Designing a minibinder against a superoxide dismutase family protein

How does a small protein grip a surface made mostly of loops? This site, on a superoxide dismutase family protein from Sorangiineae bacterium MSr11367, is rich in glycine, alanine and polar residues, with few large greasy side chains. Water already satisfies its exposed polar groups, so a binder has to replace the hydrogen bonds it displaces. Every structure and binding outcome here is computed, and none is measured.

The target sequence is: MASILACVGVSSLVLNACSSDDDSPVRYKAHADIRPTSDATQLQGTATFTEESGETTVVVNIQSALPPGTAGMRGLHIHQNNNCASTTGDAGAVPGGGAGGHWNPTDSAHGYPTNTGHHVGDLGNIEIKADGTGTLTYKSKEFRVQEGGMSVVGHAIVFHQQTDDGVSQPVGNAGARPGCGVIVKD

The starting binder, 92 residues long, is: MKKYIKTEVRETNFDKKSDIQDFFEYILNLMAPGLTPADAKEINKIINEFLKEKDKEKRKKIIIKLIDEVEKSKAPNSKEAKERLKEFLELL

Each variant is made from the best design so far and compared with it. Swaps are always in the binder.

We begin with arginine 10 to glutamine, in a loop that makes no steady contact with the target. This variant is predicted to bind far less tightly and finds no reliable binding position. The contacts do not explain why, and the swap is dropped.

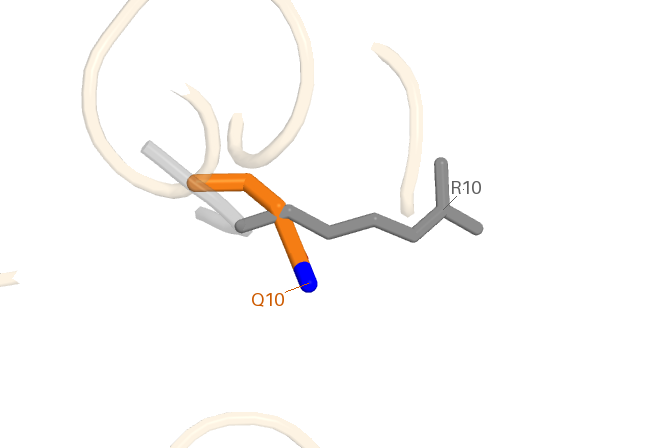
Arginine 10 to glutamine, with the old side chain gray and the new one orange; target residues, blue in these close-ups, are too distant to appear here. Only one of the repeated predictions is pictured each time, with dashes for its possible hydrogen bonds; a bond that most other predictions lack is treated as absent in the text.

Next come glutamine 21 to asparagine and asparagine 29 to lysine, both in the first helix. Gln21 hydrogen bonds to the target's His119 and Ser108 backbone and rests on its Pro170, while Asn29 bonds to the target's Arg177. Following these swaps, predicted binding is much weaker, with no dependable docking. Asparagine may be too short to reach, and lysine may repel Arg177, but the effects cannot be separated. Neither swap stays.

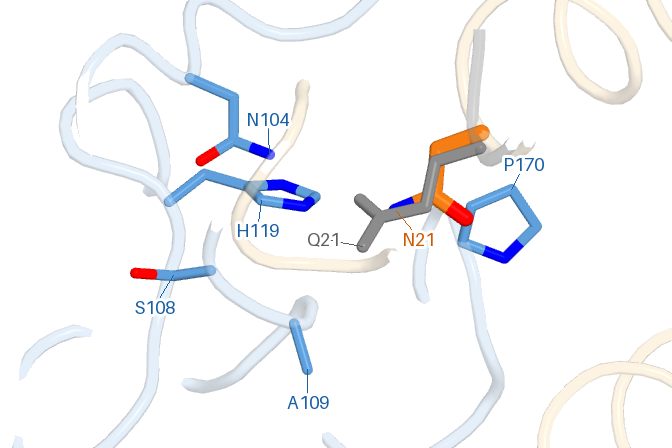
Glutamine 21 to asparagine, laid onto the earlier pose beside the target's Ser108, His119 and Pro170.

In the fourth helix, we try glutamate 80 to leucine. Glu80 bonds to the backbone of the target's Asp90 and lies close to its negative side chain. The modelled interface becomes stronger, and this is now the best design so far. Leu80 lies against Asp90 and bonds to it through its own backbone, while the binder's Glu8 gains contacts with the target's Thr87 and Thr88. Removing the repulsion between two acids probably helps.

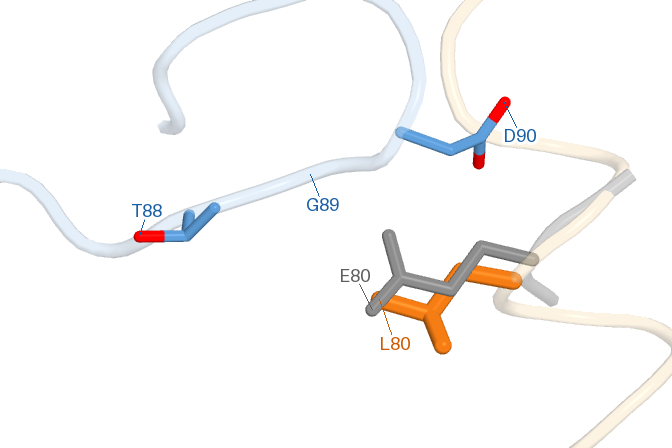
Glutamate 80 to leucine, near the target's Thr88, Gly89 and Asp90.

The next variant combines glutamine 21 to isoleucine with proline 33 to lysine. Gln21 bonds to the target's Ser108 and His119, whereas Pro33, in a loop, only grazes its Pro95. The prediction: a much worse binder, with no convincing placement. Isoleucine's side chain cannot hydrogen bond, which may matter, though the lysine could also contribute. Both are discarded.

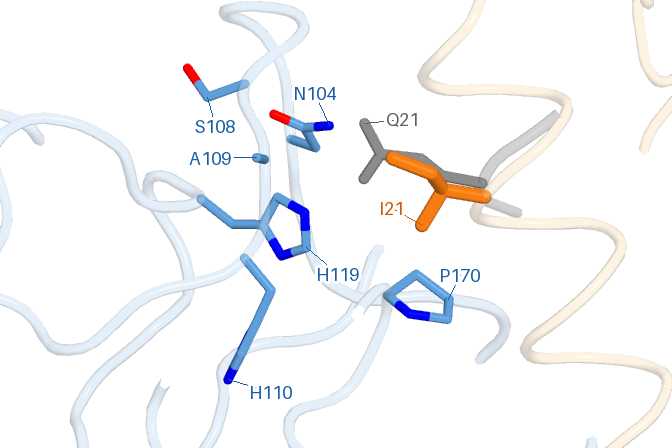
Glutamine 21 to isoleucine, laid onto the earlier pose near the target's Ser108, His119 and Pro170.

Now take glutamate 25 to aspartate with alanine 32 to valine, both in the first helix. Glu25 nestles against the target's Gly101, His102 and Val171, hydrogen bonds to His102 and forms a salt bridge with Arg177. Ala32 sits on the target's Ala176. The variant seems, in the model, to bind far less strongly, and its position is uncertain. Aspartate may fall short of its partners, or valine may crowd a close fit. Neither is kept.

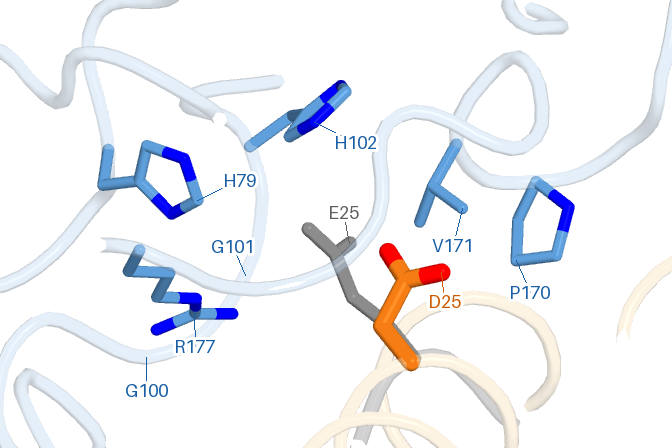
Glutamate 25 to aspartate, laid onto the earlier pose among the target's Gly101, His102, Val171 and Arg177.

Two loop swaps follow, glutamate 8 to arginine and proline 33 to valine. Glu8 touches the target's Thr87 and hydrogen bonds to Thr88, while Pro33 brushes its Pro95. This variant is predicted to bind much less tightly, without a settled pose, and is set aside. Arginine cannot accept hydrogen bonds as glutamate does, but losing the proline could equally disturb its loop.

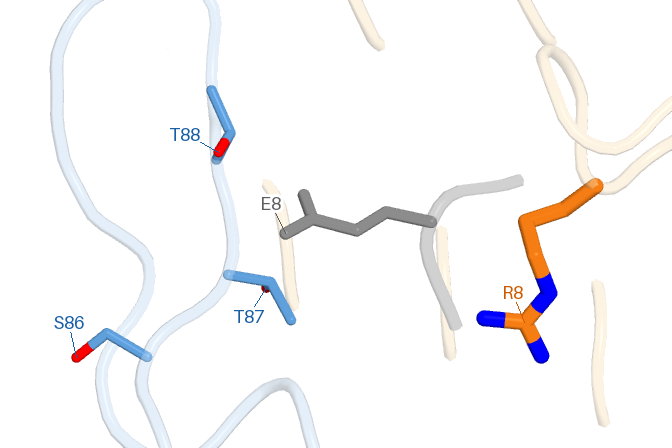
Glutamate 8 to arginine, laid onto the earlier pose by the target's Ser86, Thr87 and Thr88.

In the second helix, we pair proline 37 to glutamine with asparagine 44 to serine. Pro37 has no steady target contact, and Asn44 skims the target's Ser168 and Gln169. Following these swaps, predicted binding is stronger, and both carry forward. Gln37 touches and hydrogen bonds to the target's Gln162, and Ser44 bonds to its Asn173, although the binder's Asn48 loses hold of Gln169. Either new polar pairing could account for the gain.

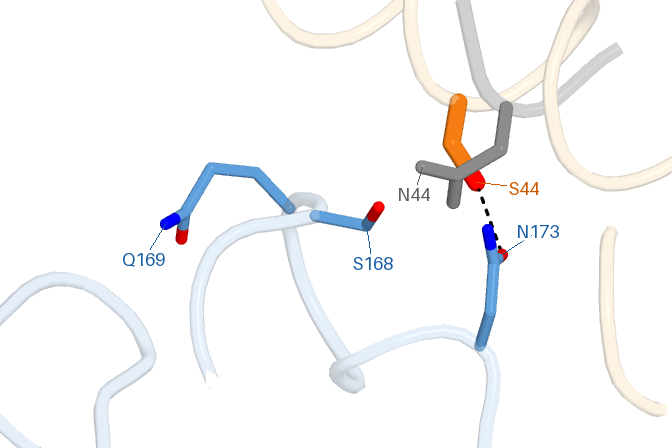
Asparagine 44 to serine, near the target's Ser168, Gln169 and Asn173.

Between those positions lies the next swap, alanine 40 to glutamate. Ala40 hardly reaches the target's Asn173. The computed interface becomes stronger, making this the best design so far. Glu40 lies along Asn173 and hydrogen bonds to the target's Gln162 and Gly175 backbone. Its length and its acceptor oxygens probably let it use polar groups that alanine cannot.

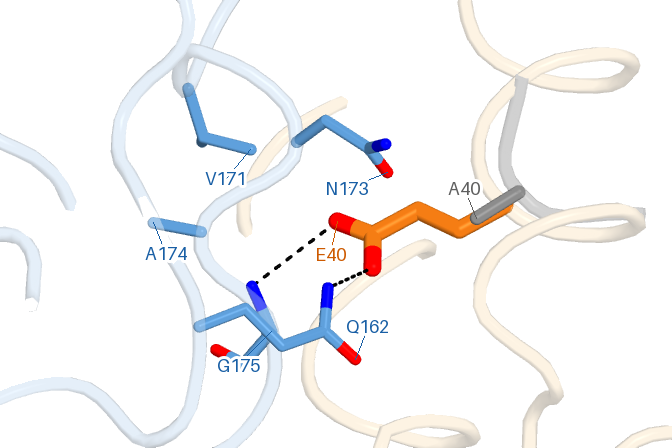
Alanine 40 to glutamate, with the target's Gln162, Asn173 and Gly175.

Then come arginine 10 to glutamine and proline 33 to leucine. Arg10 still has no lasting target contact, and Pro33 grazes the target's Ala93 and Pro95. The prediction: essentially no change in binding, so neither is adopted. Leu33 settles onto Pro95, and Gln10 stays clear of the target. The large predicted loss seen earlier with Gln10 evidently depends on the surrounding sequence.

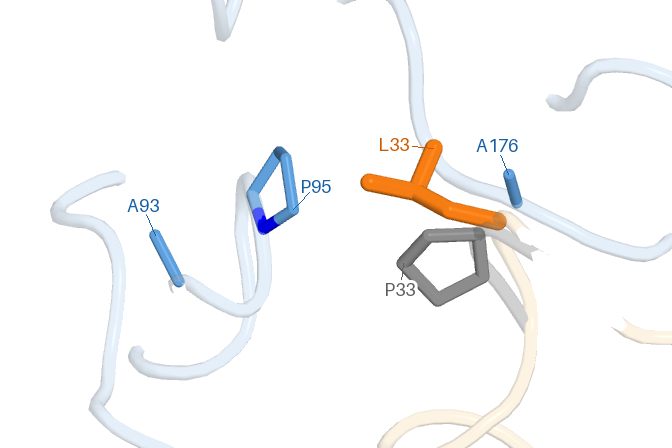
Proline 33 to leucine, near the target's Ala93, Pro95 and Ala176.

In the first helix, we try serine 18 to threonine. Ser18 touches and hydrogen bonds to the target's Asp107. The modelled variant seems to bind about as strongly as the best design so far, which keeps its place. Thr18 still touches Asp107, now bonding through its backbone, so either small residue appears to fit.

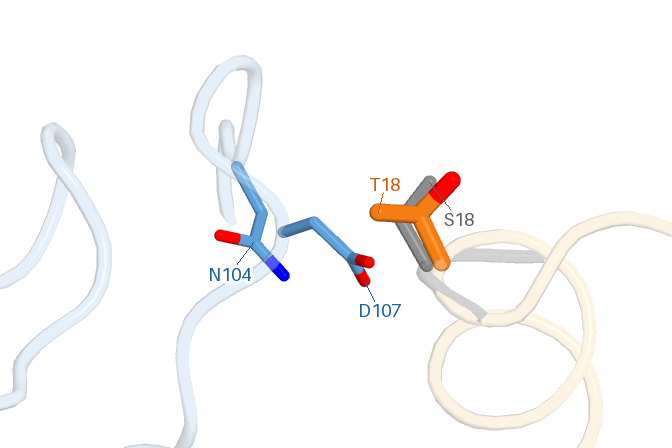
Serine 18 to threonine, beside the target's Asn104 and Asp107.

Next is serine 44 to aspartate. By now, Ser44 only skims the target's Ser168 and Gln169. This variant is predicted to bind far less tightly and is dropped. The binder shifts, Asp44 forms a salt bridge with the target's Arg27, and contacts with its Pro170 and Gln162 are lost. The added charge may favor a different arrangement at the expense of the existing fit.

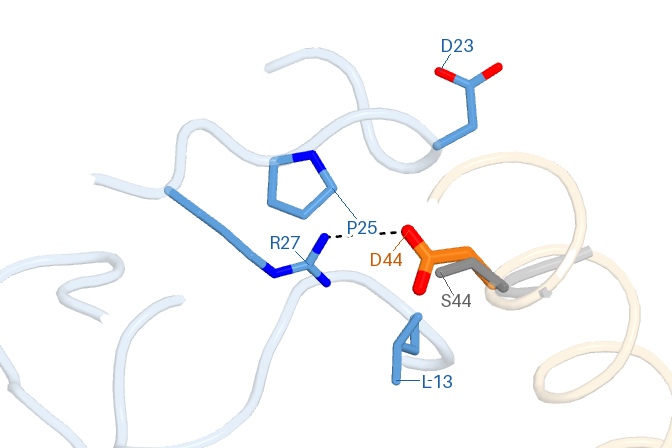
Serine 44 to aspartate, with the old binder laid onto the new pose near the target's Pro25 and Arg27.

Back in the first helix comes phenylalanine 24 to leucine. Phe24 makes only glancing contact with the target's Pro170. Following the swap, predicted binding is about as strong as before, and phenylalanine stays. Leu24 touches Pro170 just as lightly, suggesting that the aromatic ring adds little here.

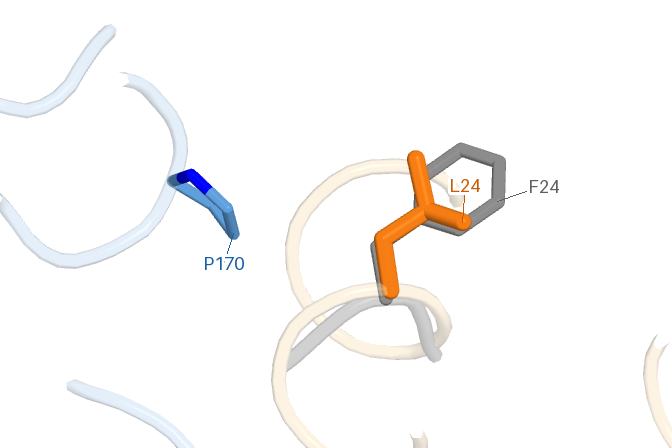
Phenylalanine 24 to leucine, next to the target's Pro170.

Now consider glutamate 40 to isoleucine. Glu40 rests on the target's Asn173 and bonds to its Gln162 and Gly175. The modelled interface becomes much weaker, so glutamate remains. Ile40 still lies against Asn173 but makes neither hydrogen bond. Together with the alanine comparison, this suggests that polar bonding matters more here than filling space.

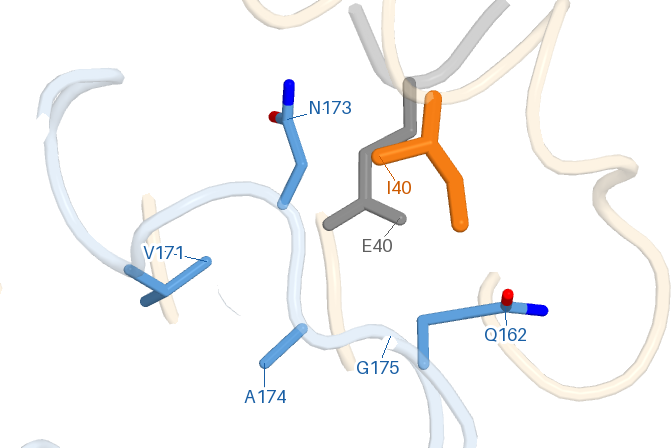
Glutamate 40 to isoleucine, with the target's Gln162, Asn173 and Gly175.

The next pair is threonine 12 to tyrosine and proline 76 to lysine. Thr12, on a strand, has no steady target contact, and Pro76, in a loop, brushes the target's Ala91. The prediction: little change in binding, and neither is retained. Tyr12 stays off the target, while Lys76 leans on Ala91 without evident benefit.

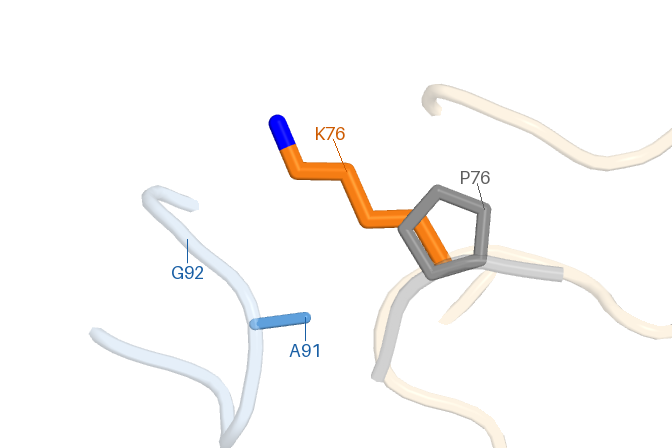
Proline 76 to lysine, near the target's Ala91 and Gly92.

We also combine proline 33 to leucine with proline 76 to lysine. These prolines lightly touch the target, Pro33 at Ala93 and Pro95, and Pro76 at Ala91. The modelled variant seems to bind far less strongly and is discarded. Leu33 rests on Pro95, Lys76 finds no steady partner, and the binder's Leu28 and Asn77 lose contact with the target's Pro170 and Gly89, respectively. Each swap was tolerated in another pairing, so removing both prolines may loosen the loops too much, though the contacts do not establish this.

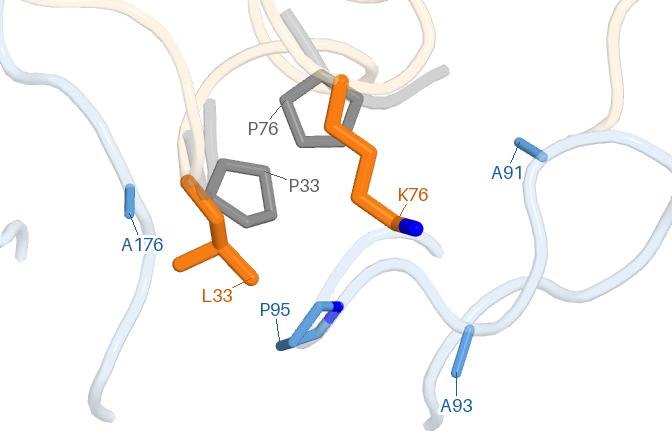
Proline 33 to leucine and proline 76 to lysine, with the target's Ala91, Ala93, Pro95 and Ala176.

The best design overall carries Leu80, Gln37, Ser44 and Glu40. It is predicted to bind far better than the start, with a confidently modelled interface.

Its sequence is: MKKYIKTEVRETNFDKKSDIQDFFEYILNLMAPGLTQADEKEISKIINEFLKEKDKEKRKKIIIKLIDEVEKSKAPNSKLAKERLKEFLELL

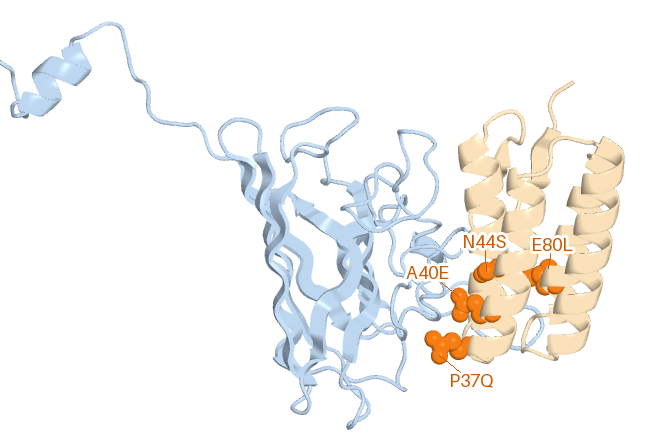
The final complex, with the target pale blue, the binder pale orange and the side chains that differ from the start as orange spheres.

For this target, the predictions favor polar side chains long enough to reach its loops. The clearest case is the binder's Glu40, bonding to the target's Gln162 and Gly175, where alanine and isoleucine both fare worse. The binder's Gln21 reaches Ser108 and His119, and its Glu25 reaches His102. Both look worth preserving, although they were only changed alongside other residues.

Around these, the modelled binder uses serine or threonine at 18 against the target's Asp107, Leu28 and Ile47 against its Pro170, and a small Ala32 against its Ala176. The binder's Asn77, never varied, bonds to the target backbone from Asp90 to Gly92. Beside that Asp90, the predictions favor uncharged leucine over glutamate at binder position 80. They also favor Gln37 and Ser44 as a pair, and argue against aspartate at 44, a purely greasy side chain at 40, and replacing Pro33 and Pro76 together.